Mutating a nanobody against a Paracoccus Hpt domain-containing protein

The target was an Hpt domain-containing protein from Paracoccus: MTRISVLTVSEAARIDVQRLEQIIQELGEIAAGQIIGMALEQMALTLHRTVSAFQRGDPGMIVAHADKLSRLAWQMGMVTLTAVAIDVGACAERQDYTALAATVGRLERIGNHSLTELWDLRETP

The starting nanobody, numbered sequentially along its chain, was: QVQLQESGGGLVQAGGSLRLSCAASGSTSSSPAAGWYRQAPGKEREFVAAIFASGITNYADSVKGRFTISRDNAKNTVYLQMNSLKPEDTAVYYCAVRTPDSWRVLYWGQGTQVTVSS

Here is the predicted structure of the unmutated complex.
């Protein structure tokens, strides 16, 4: 797999809403709501932990948290956040600390915007 | 059902501070996240800040560094400390709570007016 860390669509923080609708269709509103709400909480926590691990200089924990974040983001259709989280893990794994610092900055921005977008998705009329 | 009551709004000079409160009651045994929204005249309602069950916070770029959301779980109350207020912060501020019933449903308060004069 070619690692593409240069070009992303991260500025739009793309979310696949159809994935969320599929979860609701399969499980029903109540069960899906609980699962999505729990994922929101775990993504917020895991994003925080990834950034904190970077600030402490703990690359093993950066890799672990970024991997967990990418899996959560993928399940929720957060395409851009998934890609950035994978890049963070890769940078940490290869000890590219200059790229890691830049990519963690991107992760924080995209993560915050993605969480805001998912939080702000409301039942519409 | 969750009932939300905001307080703390008012008129303040630019550069001043206000603290908004949102008291929650009702079925709140697992209220994992709460937040604040605002709506200025002629604008759509916009996200301001959220606090998750874990205590992690998230802010709109326009208020980051000036506003702080916090929660007192013993009182089922969420706060928004607003510092360095600008006329652009003038809006009706709404408390919102996301319950485990549905990820797409936010329970809303009635709103409290914040007016920042120059």

All structures and binding outcomes here came from computed predictions of the interface, not from measurements.

The first step made the binder mutations P32L and A53D, and predicted binding was weaker. P32 in CDR1 had no steady contact, while A53 in CDR2 had formed a backbone hydrogen bond with target E41. The mutant could not be placed reliably, so repulsion between the new aspartate and that glutamate was only a possibility.

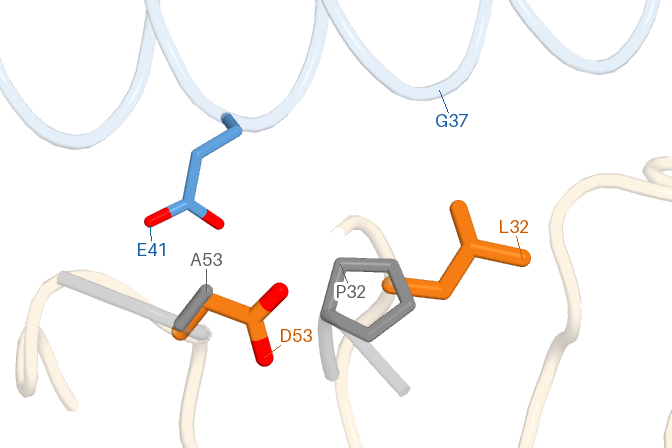
P32L and A53D near target G37 and E41, with old side chains gray, new ones orange and target residues blue. In every panel, a dashed line is a polar contact in that particular model; the text counts only contacts that most of the models share.

R104G and L106I, made in CDR3 of the starting design, were computed to be unfavorable. R104 had formed a salt bridge with target E29 and rested against I24, R122 and E123, whereas glycine only grazed R122. The isoleucine lost the leucine's contact with target W119, so reduced packing at both sites probably contributed.

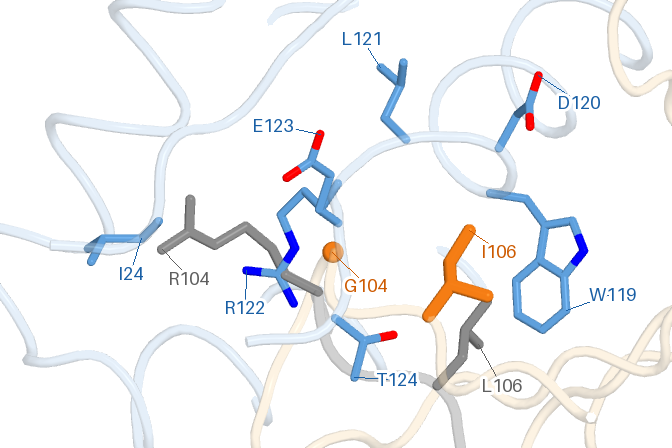
R104G and L106I with target I24, W119, R122 and E123.

Pairing A33V with R104G made predicted binding much weaker. A33 in CDR1 had lain against target W119, and the mutant gave no dependable binding geometry. A branched valine there may have compounded the loss of the arginine, but it was not tested alone.

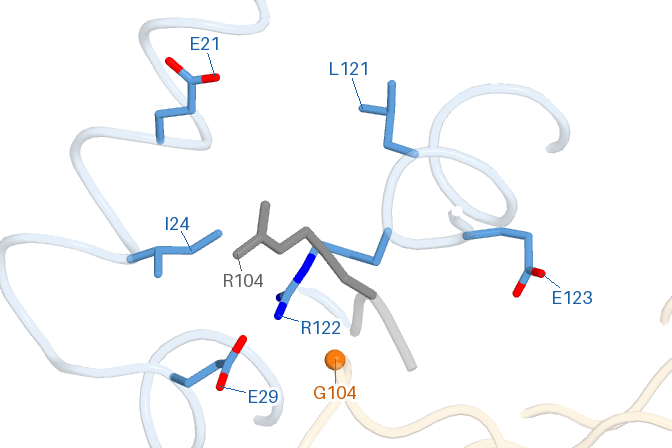
R104G with target I24, E29, R122 and E123.

A33H with R98V was computed to be strongly unfavorable. Both original residues had touched target W119, and R98 in CDR3 had also hydrogen-bonded to its backbone, which a valine side chain cannot do. The modelled complex was too uncertain to show what replaced those contacts.

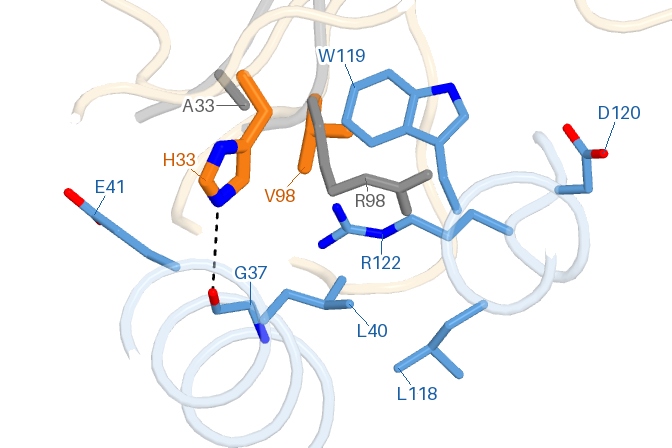
A33H and R98V around target E41, W119 and D120.

The next step combined A33G and N58L, giving stronger predicted binding and a new baseline. N58 in CDR2 had hydrogen-bonded to target T116 and the backbone of N112; leucine instead settled against the nonpolar L115. G33 only brushed target W119. Binder S54, Y59 and S102 gained hydrogen bonds to target E41, N112 and E29, respectively, while A53 lost its own. Hydrophobic packing, a small repositioning or both could explain the gain.

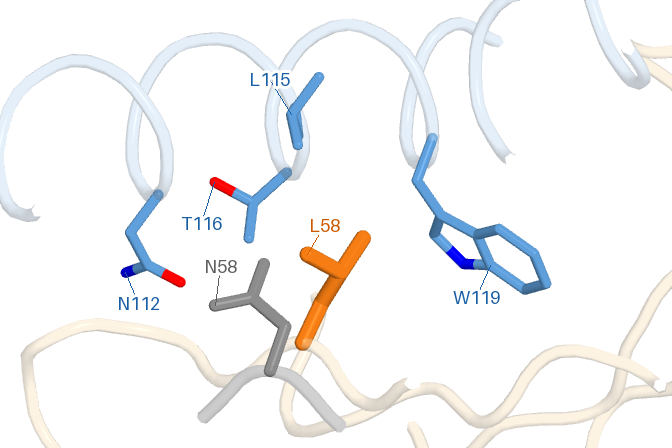
N58L beside target N112, L115, T116 and W119.

On this baseline, R98M and W103M left predicted binding far weaker. M98 still touched target W119 but lacked the hydrogen bond to its backbone. W103 in CDR3 had covered target G33, I36 and G37, a patch that methionine hardly reached. Helical glycines leave a shallow surface, which probably suited a flat ring better than a flexible chain. Binder Y37 also lost its hold on target D120.

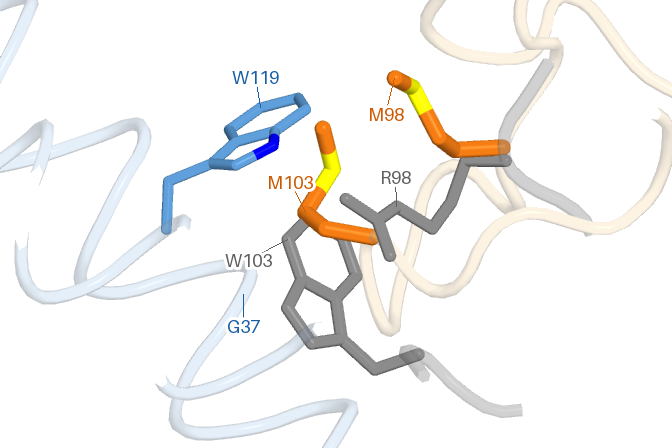
R98M and W103M with target G37 and W119, the old binder superposed on the new pose.

With G33D and A34S, predicted binding was essentially unchanged, and the baseline stayed. D33 rested on target W119 but brought its negative charge near E41, while S34 remained as peripheral as the alanine. Binder K64 gained a salt bridge to target E108, and binder D61 and S102 lost hydrogen bonds, so gains and losses may have cancelled.

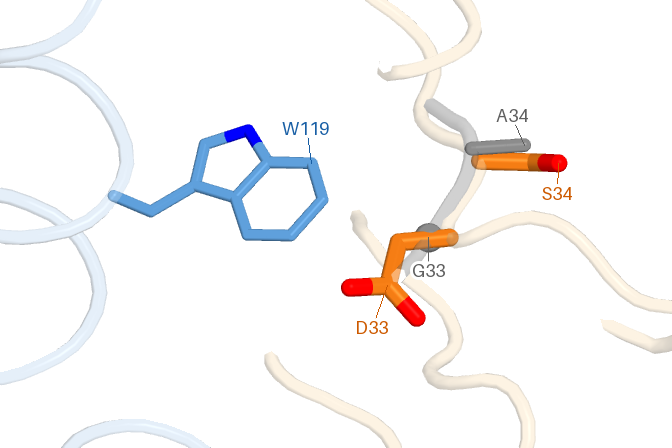
G33D and A34S beside target W119.

F52K and I56L in CDR2 were computed to be highly unfavorable. F52 had nestled among target L40, E41, A44 and W119, and I56 against target A44, L45 and H48. No trustworthy pose emerged, but replacing a ring with a charge in such largely nonpolar surroundings was a plausible cost.

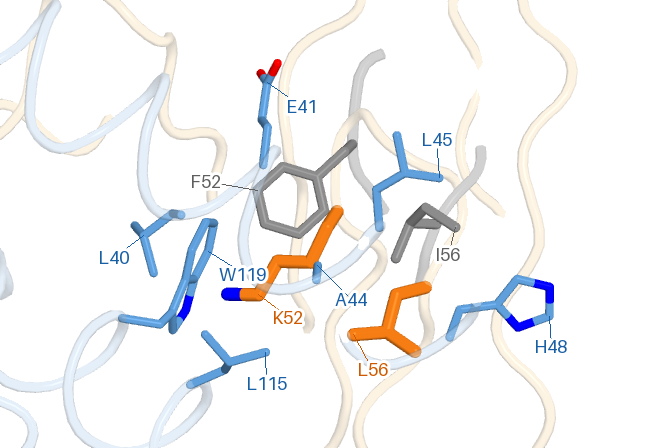
F52K and I56L with target L40, A44, H48 and W119.

D101I and R104L gave stronger predicted binding and were carried forward. D101 had hovered near target E29 and I30; isoleucine removed an acid from beside that glutamate and packed against I30. L104 gave up the arginine's salt bridge but lay against target I24, E29 and L121, and binder R98 gained a hydrogen bond to the L121 backbone. Together, the mutations suggested that nonpolar packing here could more than repay a lost charge pair.

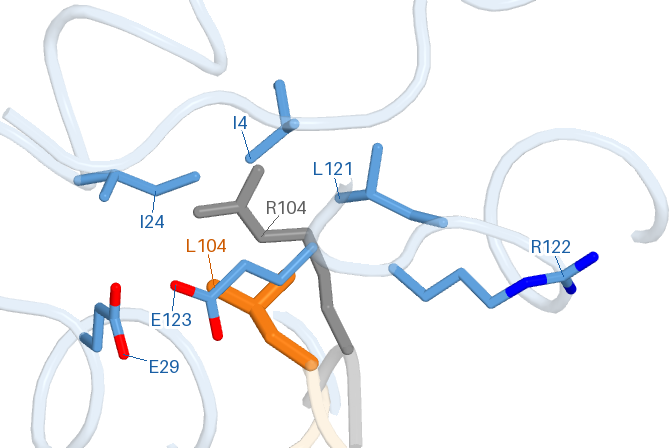
R104L among target I24, E29 and L121.

When F52K was paired with Y59H, predicted binding became much weaker. Y59 had bonded to target N112 through backbone, an interaction histidine might in principle keep, whereas lysine removed the aromatic ring of F52. The mutant had no reliable placement. Suspicion again fell on the lysine, although it never appeared alone.

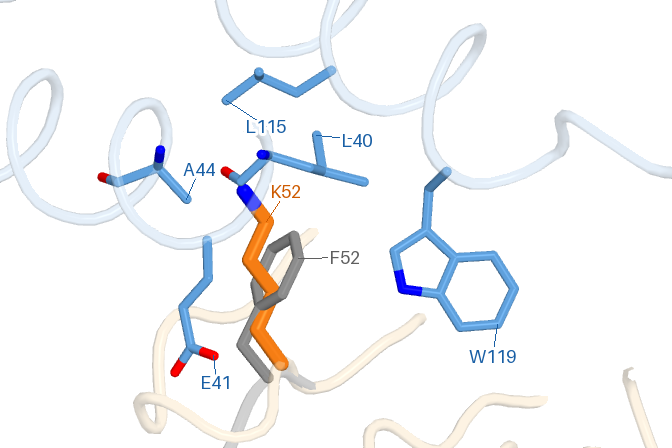
F52K, overlaid on the earlier design's pose, with target L40, E41, A44 and W119.

The step that introduced F52I and R98Y was computed to be very unfavorable. Isoleucine is hydrophobic but lacks the broad face that F52 had offered target L40 and W119. Tyrosine was unlikely to reproduce the arginine's bonds to the target backbone at W119 and L121. Without a credible model of the complex, both remained inferences.

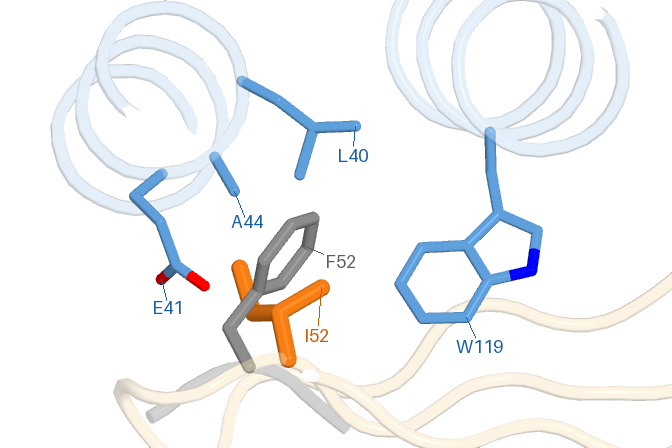
F52I facing target L40, E41, A44 and W119.

A50L with L104E made predicted binding far weaker. A50 in CDR2 had sat against target W119, perhaps leaving no room for leucine. L104 had touched target I24, E29 and L121, so glutamate there would face nonpolar groups and another acid. The mutant's position was too doubtful to check either idea.

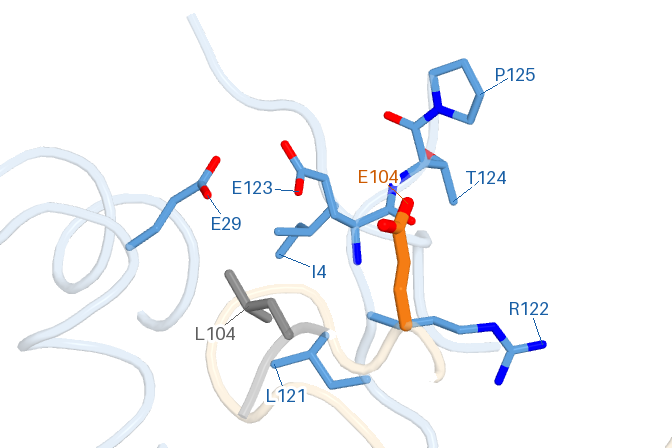
L104E, overlaid on the earlier design's pose, near target E29, L121 and E123.

P100R and S102N in CDR3 were computed to be favorable and entered the baseline. Arginine, like proline, only skimmed target Q34. S102 had scarcely reached target E29, whereas asparagine hydrogen-bonded to it and leaned on I30. Binder W103 gained contact with target I36 but left W119, binder L104 reached target G33, and binder S54 lost a hydrogen bond to target E41. The longer amide offered one explanation, though removing proline might also have reshaped the loop.

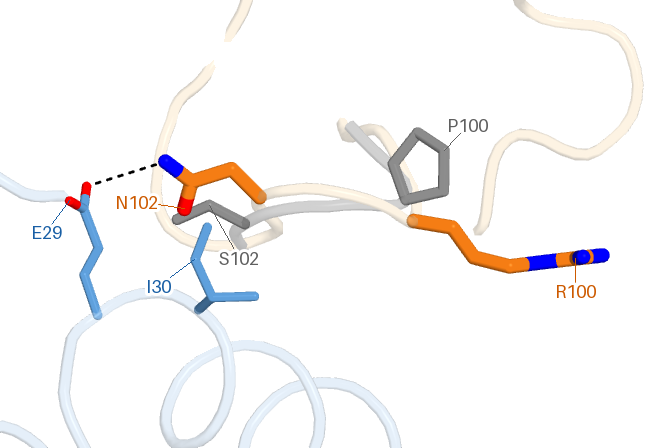
P100R and S102N with target E29 and I30.

Predicted binding was weaker after A53D and W103F. Phenylalanine covered target G33, I36, G37 and L40, as tryptophan had, and D53, like alanine, made only glancing contact with target E41. The contacts did not explain the loss, although repulsion between the acids was conceivable.

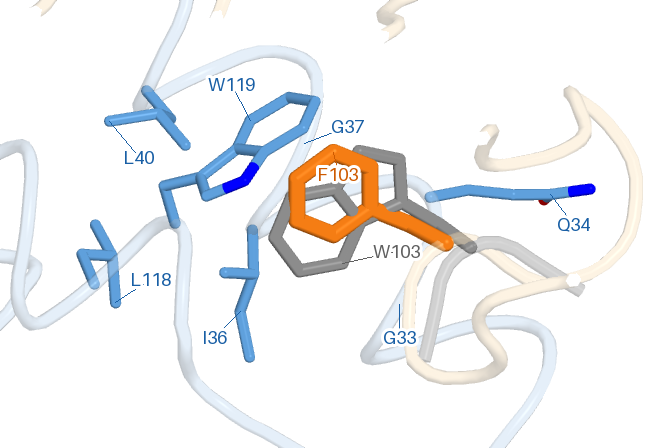
W103F against target G33, I36, G37 and L40.

A34M with W103F was computed to be roughly neutral and was not kept. Binder position 34 still only brushed target W119. F103 retained target G33, G37 and L40 but not I36, and binder S54 lost its backbone hydrogen bond with target E41. The smaller ring thus seemed tolerable, pointing toward A53D as the likelier cost in the preceding step.

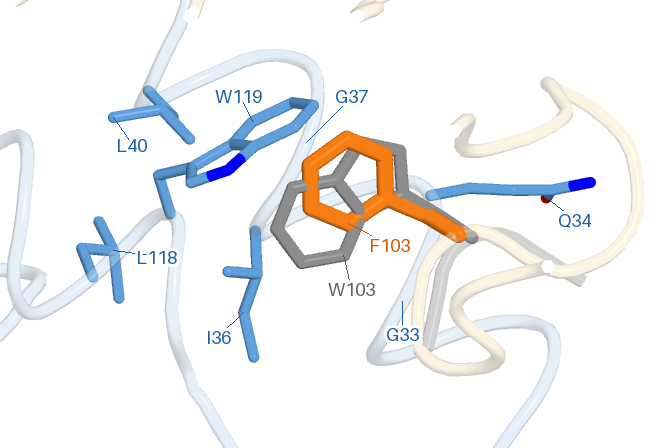
W103F beside target G33, I36, G37 and L40.

S54N and I56V weakened predicted binding. N54 kept the serine's backbone hydrogen bond with target E41 and added packing there. V56 still touched target A44 but traded H48 for L45. The shorter side chain may have covered this helix less well, though the mutations were not separated.

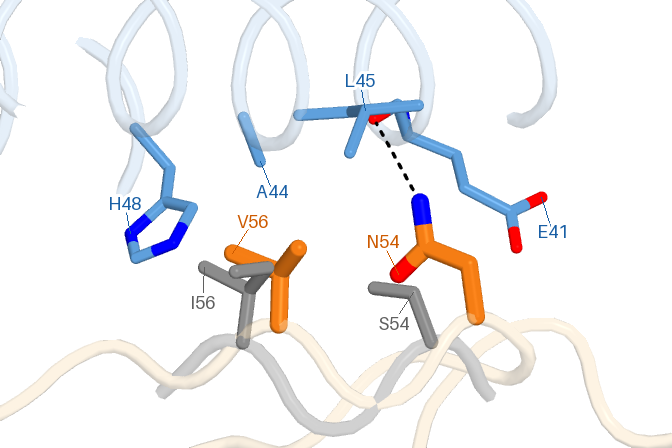
S54N and I56V with target E41, A44, L45 and H48.

The best design overall carried A33G, N58L, P100R, D101I, S102N and R104L. Its interface was confidently modelled, and its predicted binding was much stronger than that of the start.

Its sequence was: QVQLQESGGGLVQAGGSLRLSCAASGSTSSSPGAGWYRQAPGKEREFVAAIFASGITLYADSVKGRFTISRDNAKNTVYLQMNSLKPEDTAVYYCAVRTRINWLVLYWGQGTQVTVSS

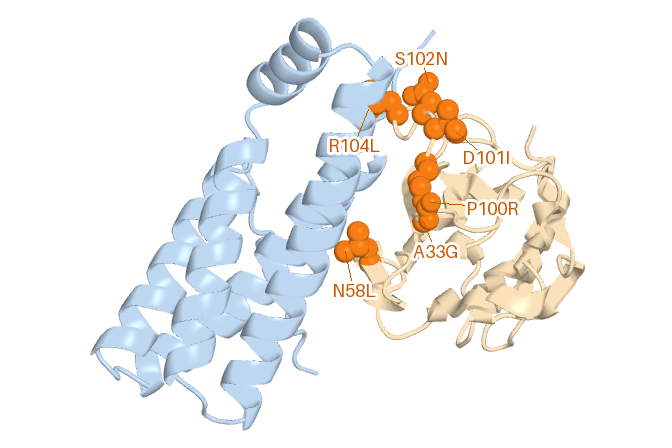
The final complex, with the target pale blue, the binder pale orange and the side chains changed from the start as orange spheres.

Taken together, the predictions favored a binder that surrounded target W119 with aromatic F47 and F52, a small A50, and an R98 able to bond to the target backbone. They favored aliphatic side chains at binder 56 and 58, with isoleucine reaching target H48 and leucine meeting L115, the leucine having arrived alongside glycine at binder 33. In CDR3 they favored nonpolar I101 and L104, a hydrogen-bond donor at 102 for target E29, and an aromatic ring at 103 over target G33 and G37. Framework Y37 and D61 added hydrogen bonds to target D120 and H113, although, like F47, they were never varied.

The predictions disfavored designs with lysine or isoleucine at binder 52, any tested replacement of R98, leucine at 50, aspartate at 53, methionine at 103, or glycine or glutamate at 104. Because every step changed two residues, each of these preferences remained an inference from paired mutations.